User: The target is a CpXC domain-containing protein from Archaeoglobus.

Target sequence: MSLPVRVKIKCPGCGEWFETGYWASINLMVEPLSEEDVEERITHQCSHCGKKIVLPPDLLVTSEEWLIFEADREQEKIEIEFLD

Starting nanobody, numbered sequentially: DVQLVESGGGLVQPGGSLRLSCAASGRLSILSRMGWFRQAPGKEREFVVAIRLLGSTVDAVSLEGRFTISRDNAKNTVYLQINSLRPEDTAVYYCASRGWSSSAPPTEPENYAYWGQGTLVTVSS

The two are predicted to dock like this:
């Protein structure tokens, strides 16, 4: 059972870095979550301006496939720094 | 960059059906929130339907469920099924992707970073 890790994300709305918890892996075959619960885990609110952003996990496992988002995160130009 | 290419538009009779396709250049654009919009002559681009990461959908209530989005991840393709076509459905239909940097409502065009060129649907009167 994975726990969220501490990260900083640069807010695309205001440009300030904020801390949040990030799930690097979400495995629905091990931990069944509703779509709303998954959305909540991947949605992060900037502590400075209140903007919400969606940041996918590095790996999402569903009954149909394994989805790997690490390179796609770079394509979206999401700036993230891992703190632990 | 993500590229989206729509196809399947054409001339149809009222009451008919049509399936539009949107081919994407990568998995991210299919697995993020995808949506369909349309623009009739002289009007603003309007929301039709969107699909979320895990497959649930949001549609415009005014369209009475006649528009259904679906996705085929193996083909990197999103579809729009249009049923019971009416003359007022005549428009250019656009496929769009939000990407990952926004959680704003799926109904607003400004919340989508990537757009296709559009495909024209004409419903004869």
């Amino acid at each position: 059972m994975s726990l969220p890790v501490r990260v900083k994300i640069k807010c695309p709305g205001c440009g300030e870095w904020f801390e949040t918890g990030y799930w690097a892996s979400i495995n629905l075959m091990v931990e069944p979550l509703s779509e709303e619960d998954v959305e909540e885990r991947i949605t992060h609110q900037c502590s400075h301006c209140g903007k919400k952003i969606v940041l996918p996990p590095d790996l999402l496992v569903t009954s149909e496939e394994w989805l790997i988002f690490e390179a796609d995160r770079e394509q979206e130009k999401i700036e993230i720094e891992f703190l632990d | 960059d993500v590229q989206l290419v729509e196809s399947g538009g054409g001339l149809v009779q009222p009451g008919g059906s049509l399936r539009l396709s949107c081919a994407a250049s990568g998995r991210l654009s299919i697995l993020s929130r995808m949506g369909w919009f349309r623009q009739a002559p002289g009007k603003e681009r309007e929301f039709v339907v969107a699909i979320r990461l895990l497959g649930s959908t949001v549609d415009a209530v005014s369209l009475e469920g006649r528009f259904t989005i679906s996705r085929d991840n193996a083909k990197n393709t999103v579809y729009l099924q249009i049923n019971s076509l009416r003359p007022e459905d005549t428009a250019v239909y656009y496929c769009a992707s939000r990407g990952w940097s926004s959680s704003a409502p799926p109904t607003e065009p400004e919340n989508y970073a990537y757009w296709g060129q559009g495909t024209l649907v004409t419903v004869s009167s």

Model: All structures and binding effects here are computed, not measured.

User: Is L28K/S56D likely to hurt the interaction?

Model: No, it is predicted to help, and this mutant becomes the baseline. In CDR1, Lys28 gives up leucine's packing on target Phe69 and only grazes target Leu67, while binder Ser29 now meets Phe69 and hydrogen-bonds to target Asp72. In CDR2, Asp56 bonds to target Glu35 through a backbone contact, despite their like charges. The new Ser29 contacts may explain the gain, but neither change is tested alone.

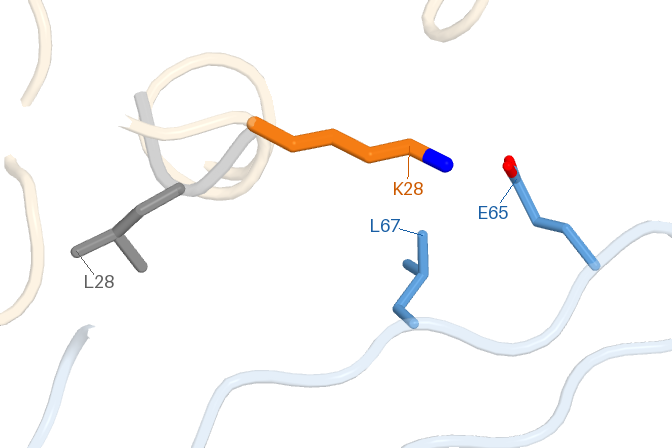
L28K near target Glu65 and Leu67, with the old binder overlaid on the new pose: old side chain gray, new one orange, target residues blue. Here and below, any dashes link polar atoms that lie close in one sampled model; the discussion ignores those that don't recur across predictions.

User: Does L53R/L54Y/D56R/W100Y gain or lose affinity against the baseline?

Model: It is predicted to lose a great deal, and no reliable pose emerges. In the baseline, binder Leu53 and Leu54 cover target Leu28, Val38 and Leu60, while Trp100 in CDR3 lies against target Ile42, Val54, Pro56 and Phe69. Disturbing both hydrophobic anchors together is probably too much.

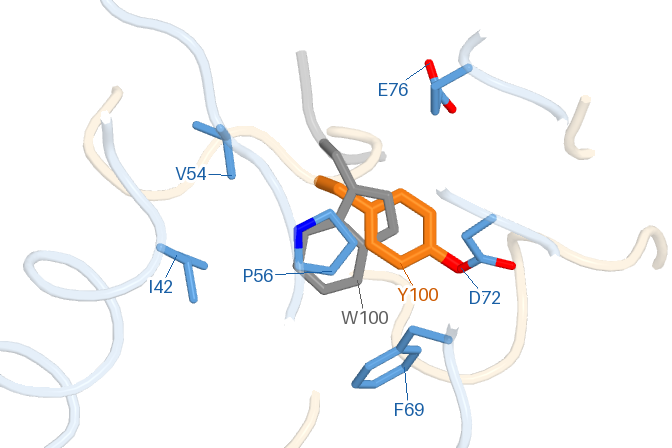
W100Y overlaid on the baseline pose, near target Ile42, Val54, Pro56 and Phe69.

User: Would L54I/S102V/N111D count as affinity maturation?

Model: Yes, predicted affinity improves, and all three changes carry forward. Ile54 keeps leucine's contacts and adds target Ser34 and Leu60. In CDR3, Ser102 only brushes target Val54, whereas Val102 packs along the target strand from Lys52 to Val54. Position 111 has no lasting contact either way. Fuller nonpolar packing is a plausible cause.

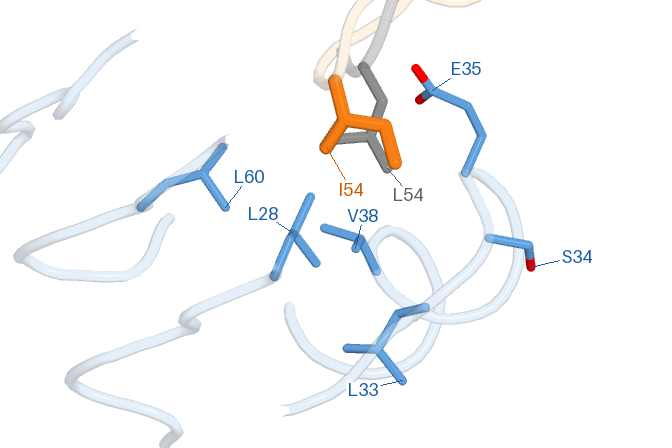
L54I among target Leu28, Ser34, Glu35, Val38 and Leu60.

User: How does S29F/D56R compare with the baseline?

Model: It is predicted to underperform. Phe29 loses serine's packing on target Phe69 and its hydrogen bond to target Asp72, which a phenyl ring cannot make. Arg56 keeps aspartate's contacts with target Glu35 but forms no salt bridge, although binder Arg52 gains one there. Binder Trp100 also leaves target Ile42. The lost Ser29 contacts seem the likelier cause.

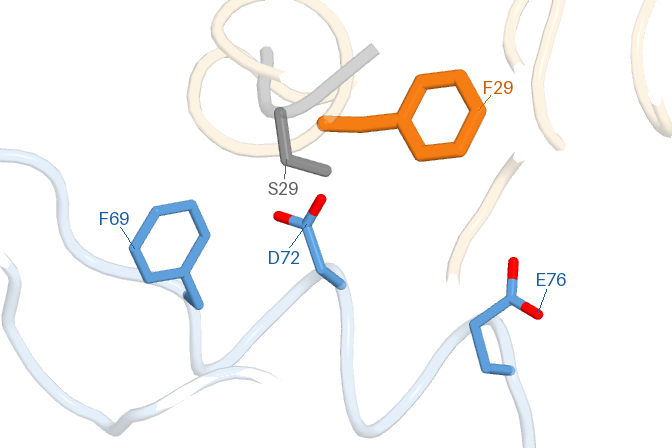
S29F beside target Phe69, Asp72 and Glu76.

User: Is R27N/S32Y/L53Y/I54Y a stronger or a weaker binder?

Model: A much weaker one in the predictions, with no dependable pose. Binder Arg27 in CDR1 normally forms a salt bridge with target Glu76, which asparagine cannot replace, while Ser32 contributes little contact. Two tyrosines may also crowd the patch around target Leu60 that binder Leu53 and Ile54 occupy.

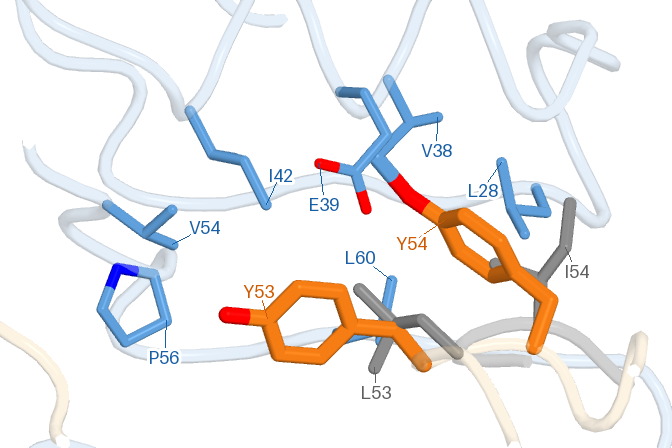
I54Y and L53Y with target Leu28, Val38, Ile42 and Leu60.

User: What happens to affinity with M34I/L53P/I54F/D56G?

Model: Predicted affinity falls sharply, and the complex cannot be placed reliably. Binder Met34 has no regular target contact, but the other three residues all make backbone hydrogen bonds with target Glu35. Proline lacks an amide hydrogen, phenylalanine adds bulk and glycine adds flexibility, so the loop may lose its shape.

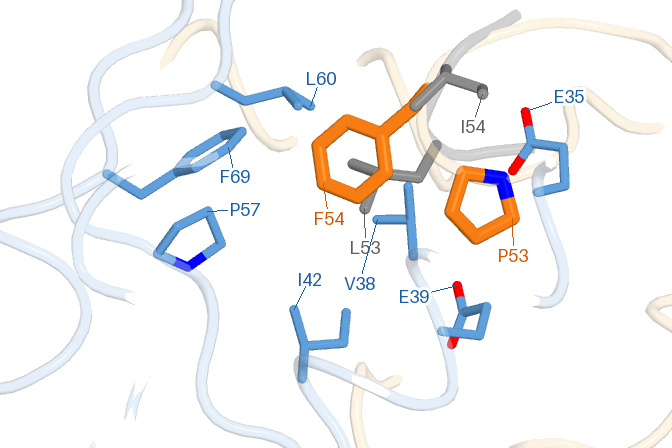
I54F and L53P overlaid on the baseline pose, near target Glu35, Val38 and Leu60.

User: Is R27E/S32Y/I54M likely to weaken the interaction?

Model: Yes, it is predicted to hurt badly. Glu27 loses arginine's bonds to target Gln75 and Glu76 and puts a negative charge near target Asp72. Met54 keeps most of isoleucine's contacts but misses target Leu60. Tyr32 gains a hydrogen bond to target Glu65 and packing on Leu67, so the charge reversal is the leading suspect.

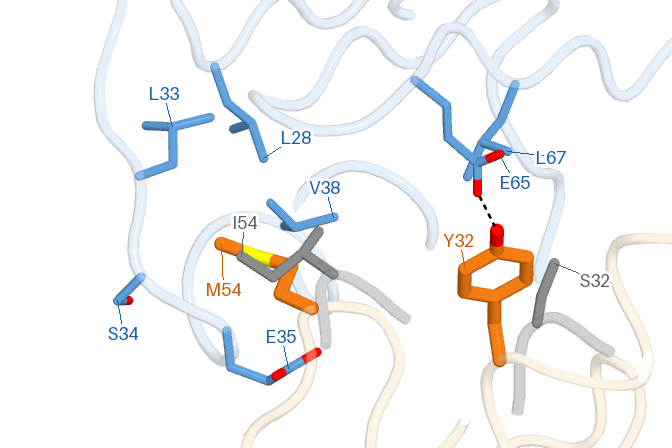
I54M and S32Y with target Leu28, Glu35, Val38, Glu65 and Leu67.

User: Does S29T/R52K/L53Y gain or lose affinity?

Model: It loses heavily in the modelling, and its pose is uncertain. Thr29 retains the hydroxyl that serine offers target Asp72, and binder Lys52 retains the charge that arginine pairs with target Glu36. Tyrosine in place of Leu53, against target Leu60, is the least conservative change, though the others could contribute.

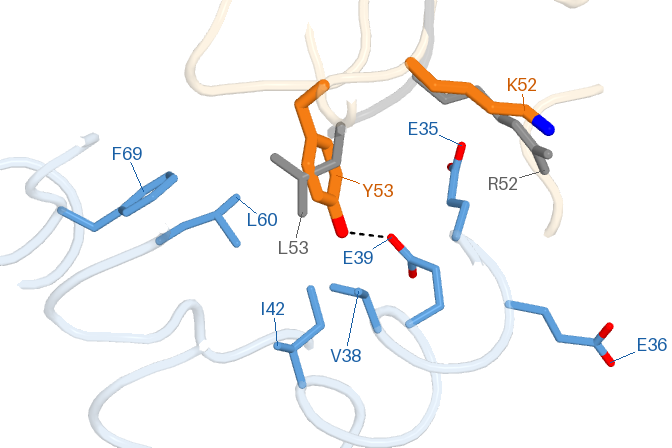
L53Y and R52K near target Glu35, Glu36, Val38 and Leu60.

User: Would D56T/W100L/S103Y mature affinity?

Model: No, predicted affinity erodes severely. Leu100 touches target Pro56 and Glu76 but loses tryptophan's packing on Ile42, Val54 and Phe69 and its hydrogen bond to Asp72. Thr56 adds a hydrogen bond to target Glu35, and Tyr103 packs on target Lys52 and Val54, where serine has hardly any contact. Those gains apparently cannot replace the broad indole ring.

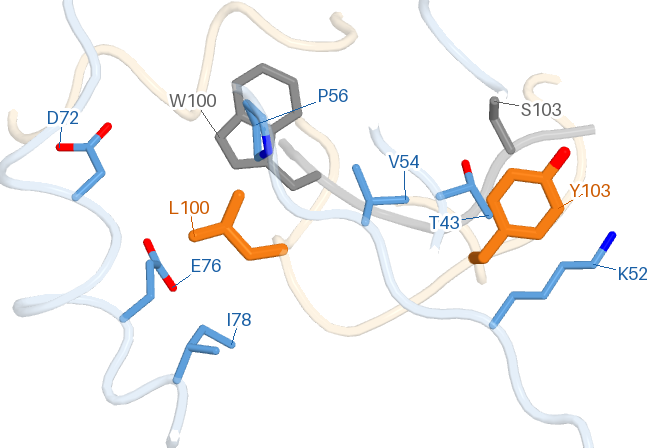
W100L and S103Y with target Lys52, Val54, Pro56 and Glu76.

User: How does I30L/L53T/D56P/V102F measure up against the baseline?

Model: It is expected to do far worse, with no trustworthy pose. Binder Ile30 makes no consistent contact. Thr53 may be too short and polar for target Leu60, Pro56 may disrupt the binder's backbone bonding to target Glu35, and Phe102 may be too large for valine's place along the target strand.

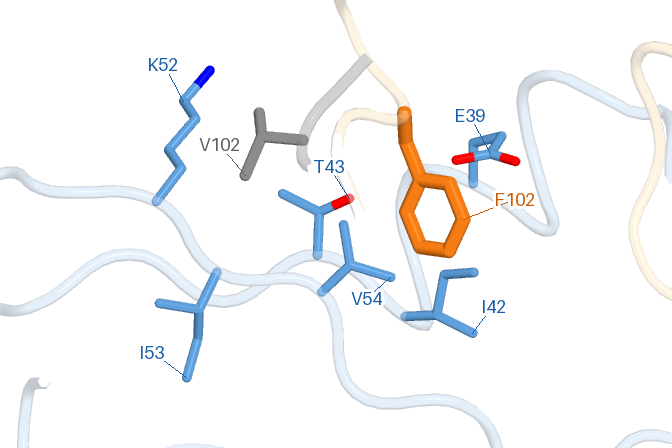
V102F overlaid on the baseline pose, beside target Lys52, Ile53 and Val54.

User: Is S32R/G55N/D56T/V102I stronger or weaker than the baseline?

Model: It is predicted to be stronger and becomes the new baseline. Where Ser32 only skims target Phe69, Arg32 forms a salt bridge with target Glu65 and packs on Leu67. Asn55 preserves glycine's backbone bond to target Glu35, while Thr56 removes a like charge and adds a hydrogen bond there. Ile102 shifts from valine's site to target Pro12 and Lys51. Better charge matching may help, but the four changes share the credit.

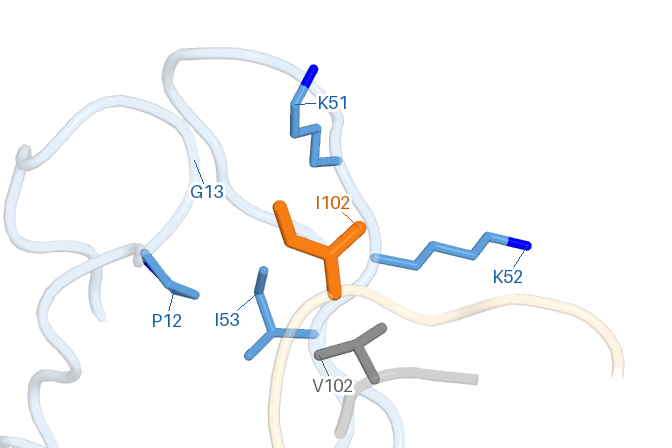
V102I near target Pro12, Lys51 and Lys52, with the old binder overlaid on the new pose.

User: What does S29I/G99F/S103G/Y114M do to affinity?

Model: Computed affinity drops steeply, and no convincing pose remains. The mutant removes the hydroxyls with which binder Ser29 and Tyr114 can bond to target Asp72 and Glu76. Phe99 may crowd Glu76, which glycine just touches, and Gly103 may loosen serine's backbone pairing with target Lys52.

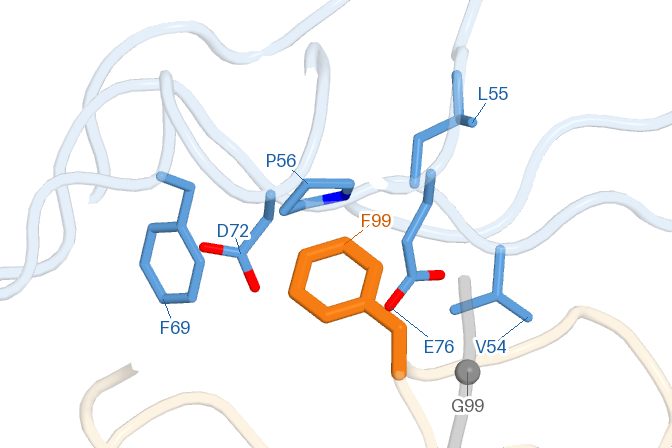
G99F overlaid on the baseline pose, near target Val54, Phe69, Asp72 and Glu76.

User: Is L53Q/N55G/T56P/R98W likely to hurt binding?

Model: Yes, the predicted damage is large, and the pose is unresolved. Gln53 replaces the leucine on target Leu60 with a polar group, and binder Pro56 removes threonine's hydroxyl and amide hydrogen beside target Glu35. Gly55 restores a residue that earlier baselines tolerate. Binder Arg98 has no stable target contact, so any effect of Trp98 is unclear.

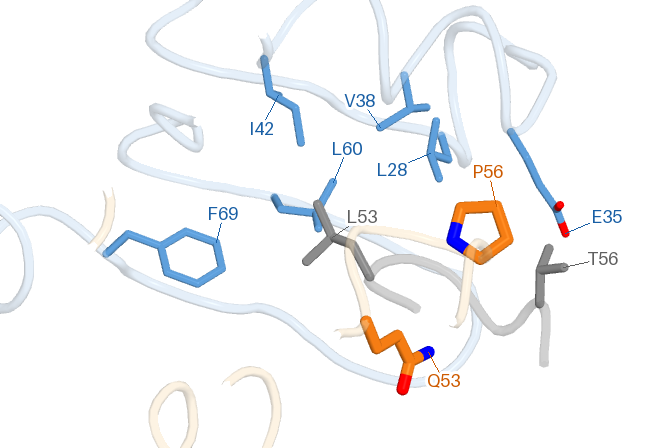
L53Q and T56P with target Leu28, Glu35, Val38 and Leu60.

User: Does R32I/N55K/S101Q gain or lose affinity?

Model: It loses predicted affinity. Ile32 trades arginine's salt bridge to target Glu65 for packing on Phe69. Binder Lys28 and Arg27 also lose their bridges to target Glu65 and Asp72. Lys55 gains bridges to target Glu64 and Glu65, and Gln101 keeps serine's backbone pairing with target Val54 while reaching Glu76 and Ile78. The CDR1 losses seem to outweigh these additions.

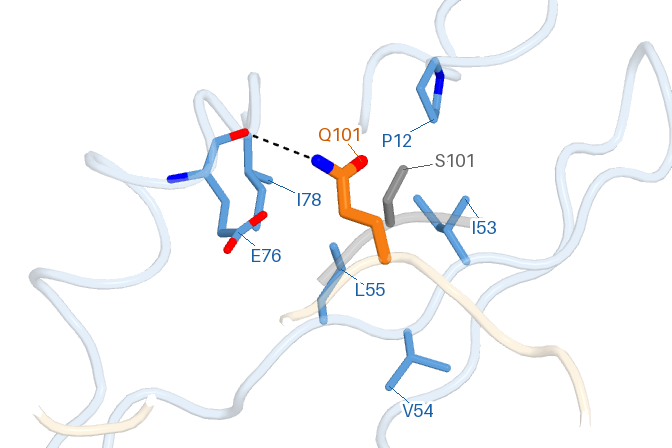
S101Q near target Val54, Glu76 and Ile78.

User: Would R27G/Y114I be an affinity-maturing pair?

Model: No, modelled affinity declines greatly. Binder Arg27 forms salt bridges with target Asp72 and Glu76, and Tyr114 hydrogen-bonds to Glu76. Neither replacement keeps a steady contact, and binder Leu53 also slips off target Leu60. This acidic helix appears to need long, polar partners.

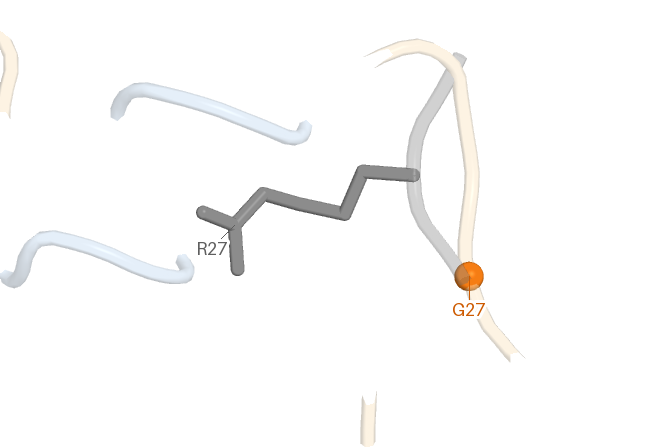
R27G with the old binder overlaid on the new pose, and no target residue close enough to draw.

User: How does R32H/N55S/S103T fare against the baseline?

Model: It is predicted to fall far short. His32 still packs on target Leu67, but its salt bridge to Glu65 becomes a hydrogen bond. Ser55 keeps the backbone bond to target Glu35. Thr103 packs on target Lys52 and Val54 but loses serine's backbone pairing, and binder Ile102 leaves target Pro12 and Lys51. These losses suggest a cause, though they do not fully explain the size of the drop.

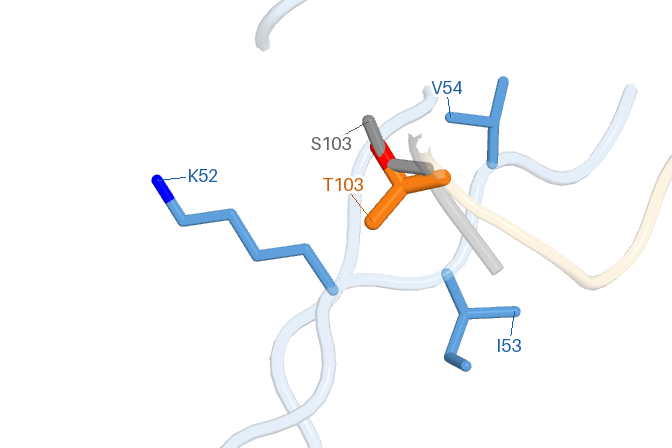
S103T beside target Lys52, Ile53 and Val54.

User: Which design is best overall, and what does this target want from a binder?

Model: The best carries L28K/S32R/L54I/G55N/D56T/V102I/N111D. It is predicted to bind far better than the start, with a confidently modelled interface.

Final sequence: DVQLVESGGGLVQPGGSLRLSCAASGRKSILRRMGWFRQAPGKEREFVVAIRLINTTVDAVSLEGRFTISRDNAKNTVYLQINSLRPEDTAVYYCASRGWSISAPPTEPEDYAYWGQGTLVTVSS

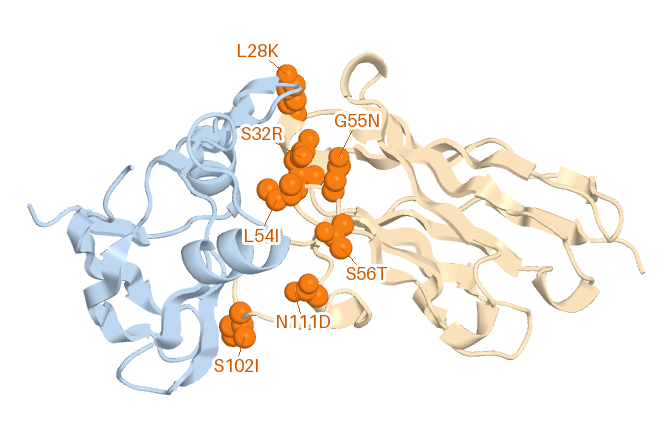
The final complex, with the target pale blue, the binder pale orange and side chains that differ from the start as orange spheres.

The predictions favor positive charge in CDR1: Arg27 against target Asp72 and Glu76, and Lys28 and Arg32 against target Glu65. Between them, small, polar Ser29 fits beside target Phe69 and Asp72.

In CDR2, they favor aliphatic Leu53 and Ile54 on the patch formed by target Leu28, Val38 and Leu60. The loop's backbone and Thr56 bond to target Glu35, and binder Arg52 pairs with target Glu36.

In CDR3, they favor Trp100 across target Val54, Pro56 and Phe69, with valine or isoleucine at 102. Ser101 and Ser103 pair their backbones with the target strand, and Tyr114 bonds to target Glu76.

Every mutant replacing Leu53 lacks a reliable pose. The predictions also disfavor aromatics at binder position 54, proline at 56, larger residues at 29, smaller ones at 100, and losing the charge of Arg27 or Arg32. Because every mutant combines changes, these preferences are inferred from recurring patterns and contacts.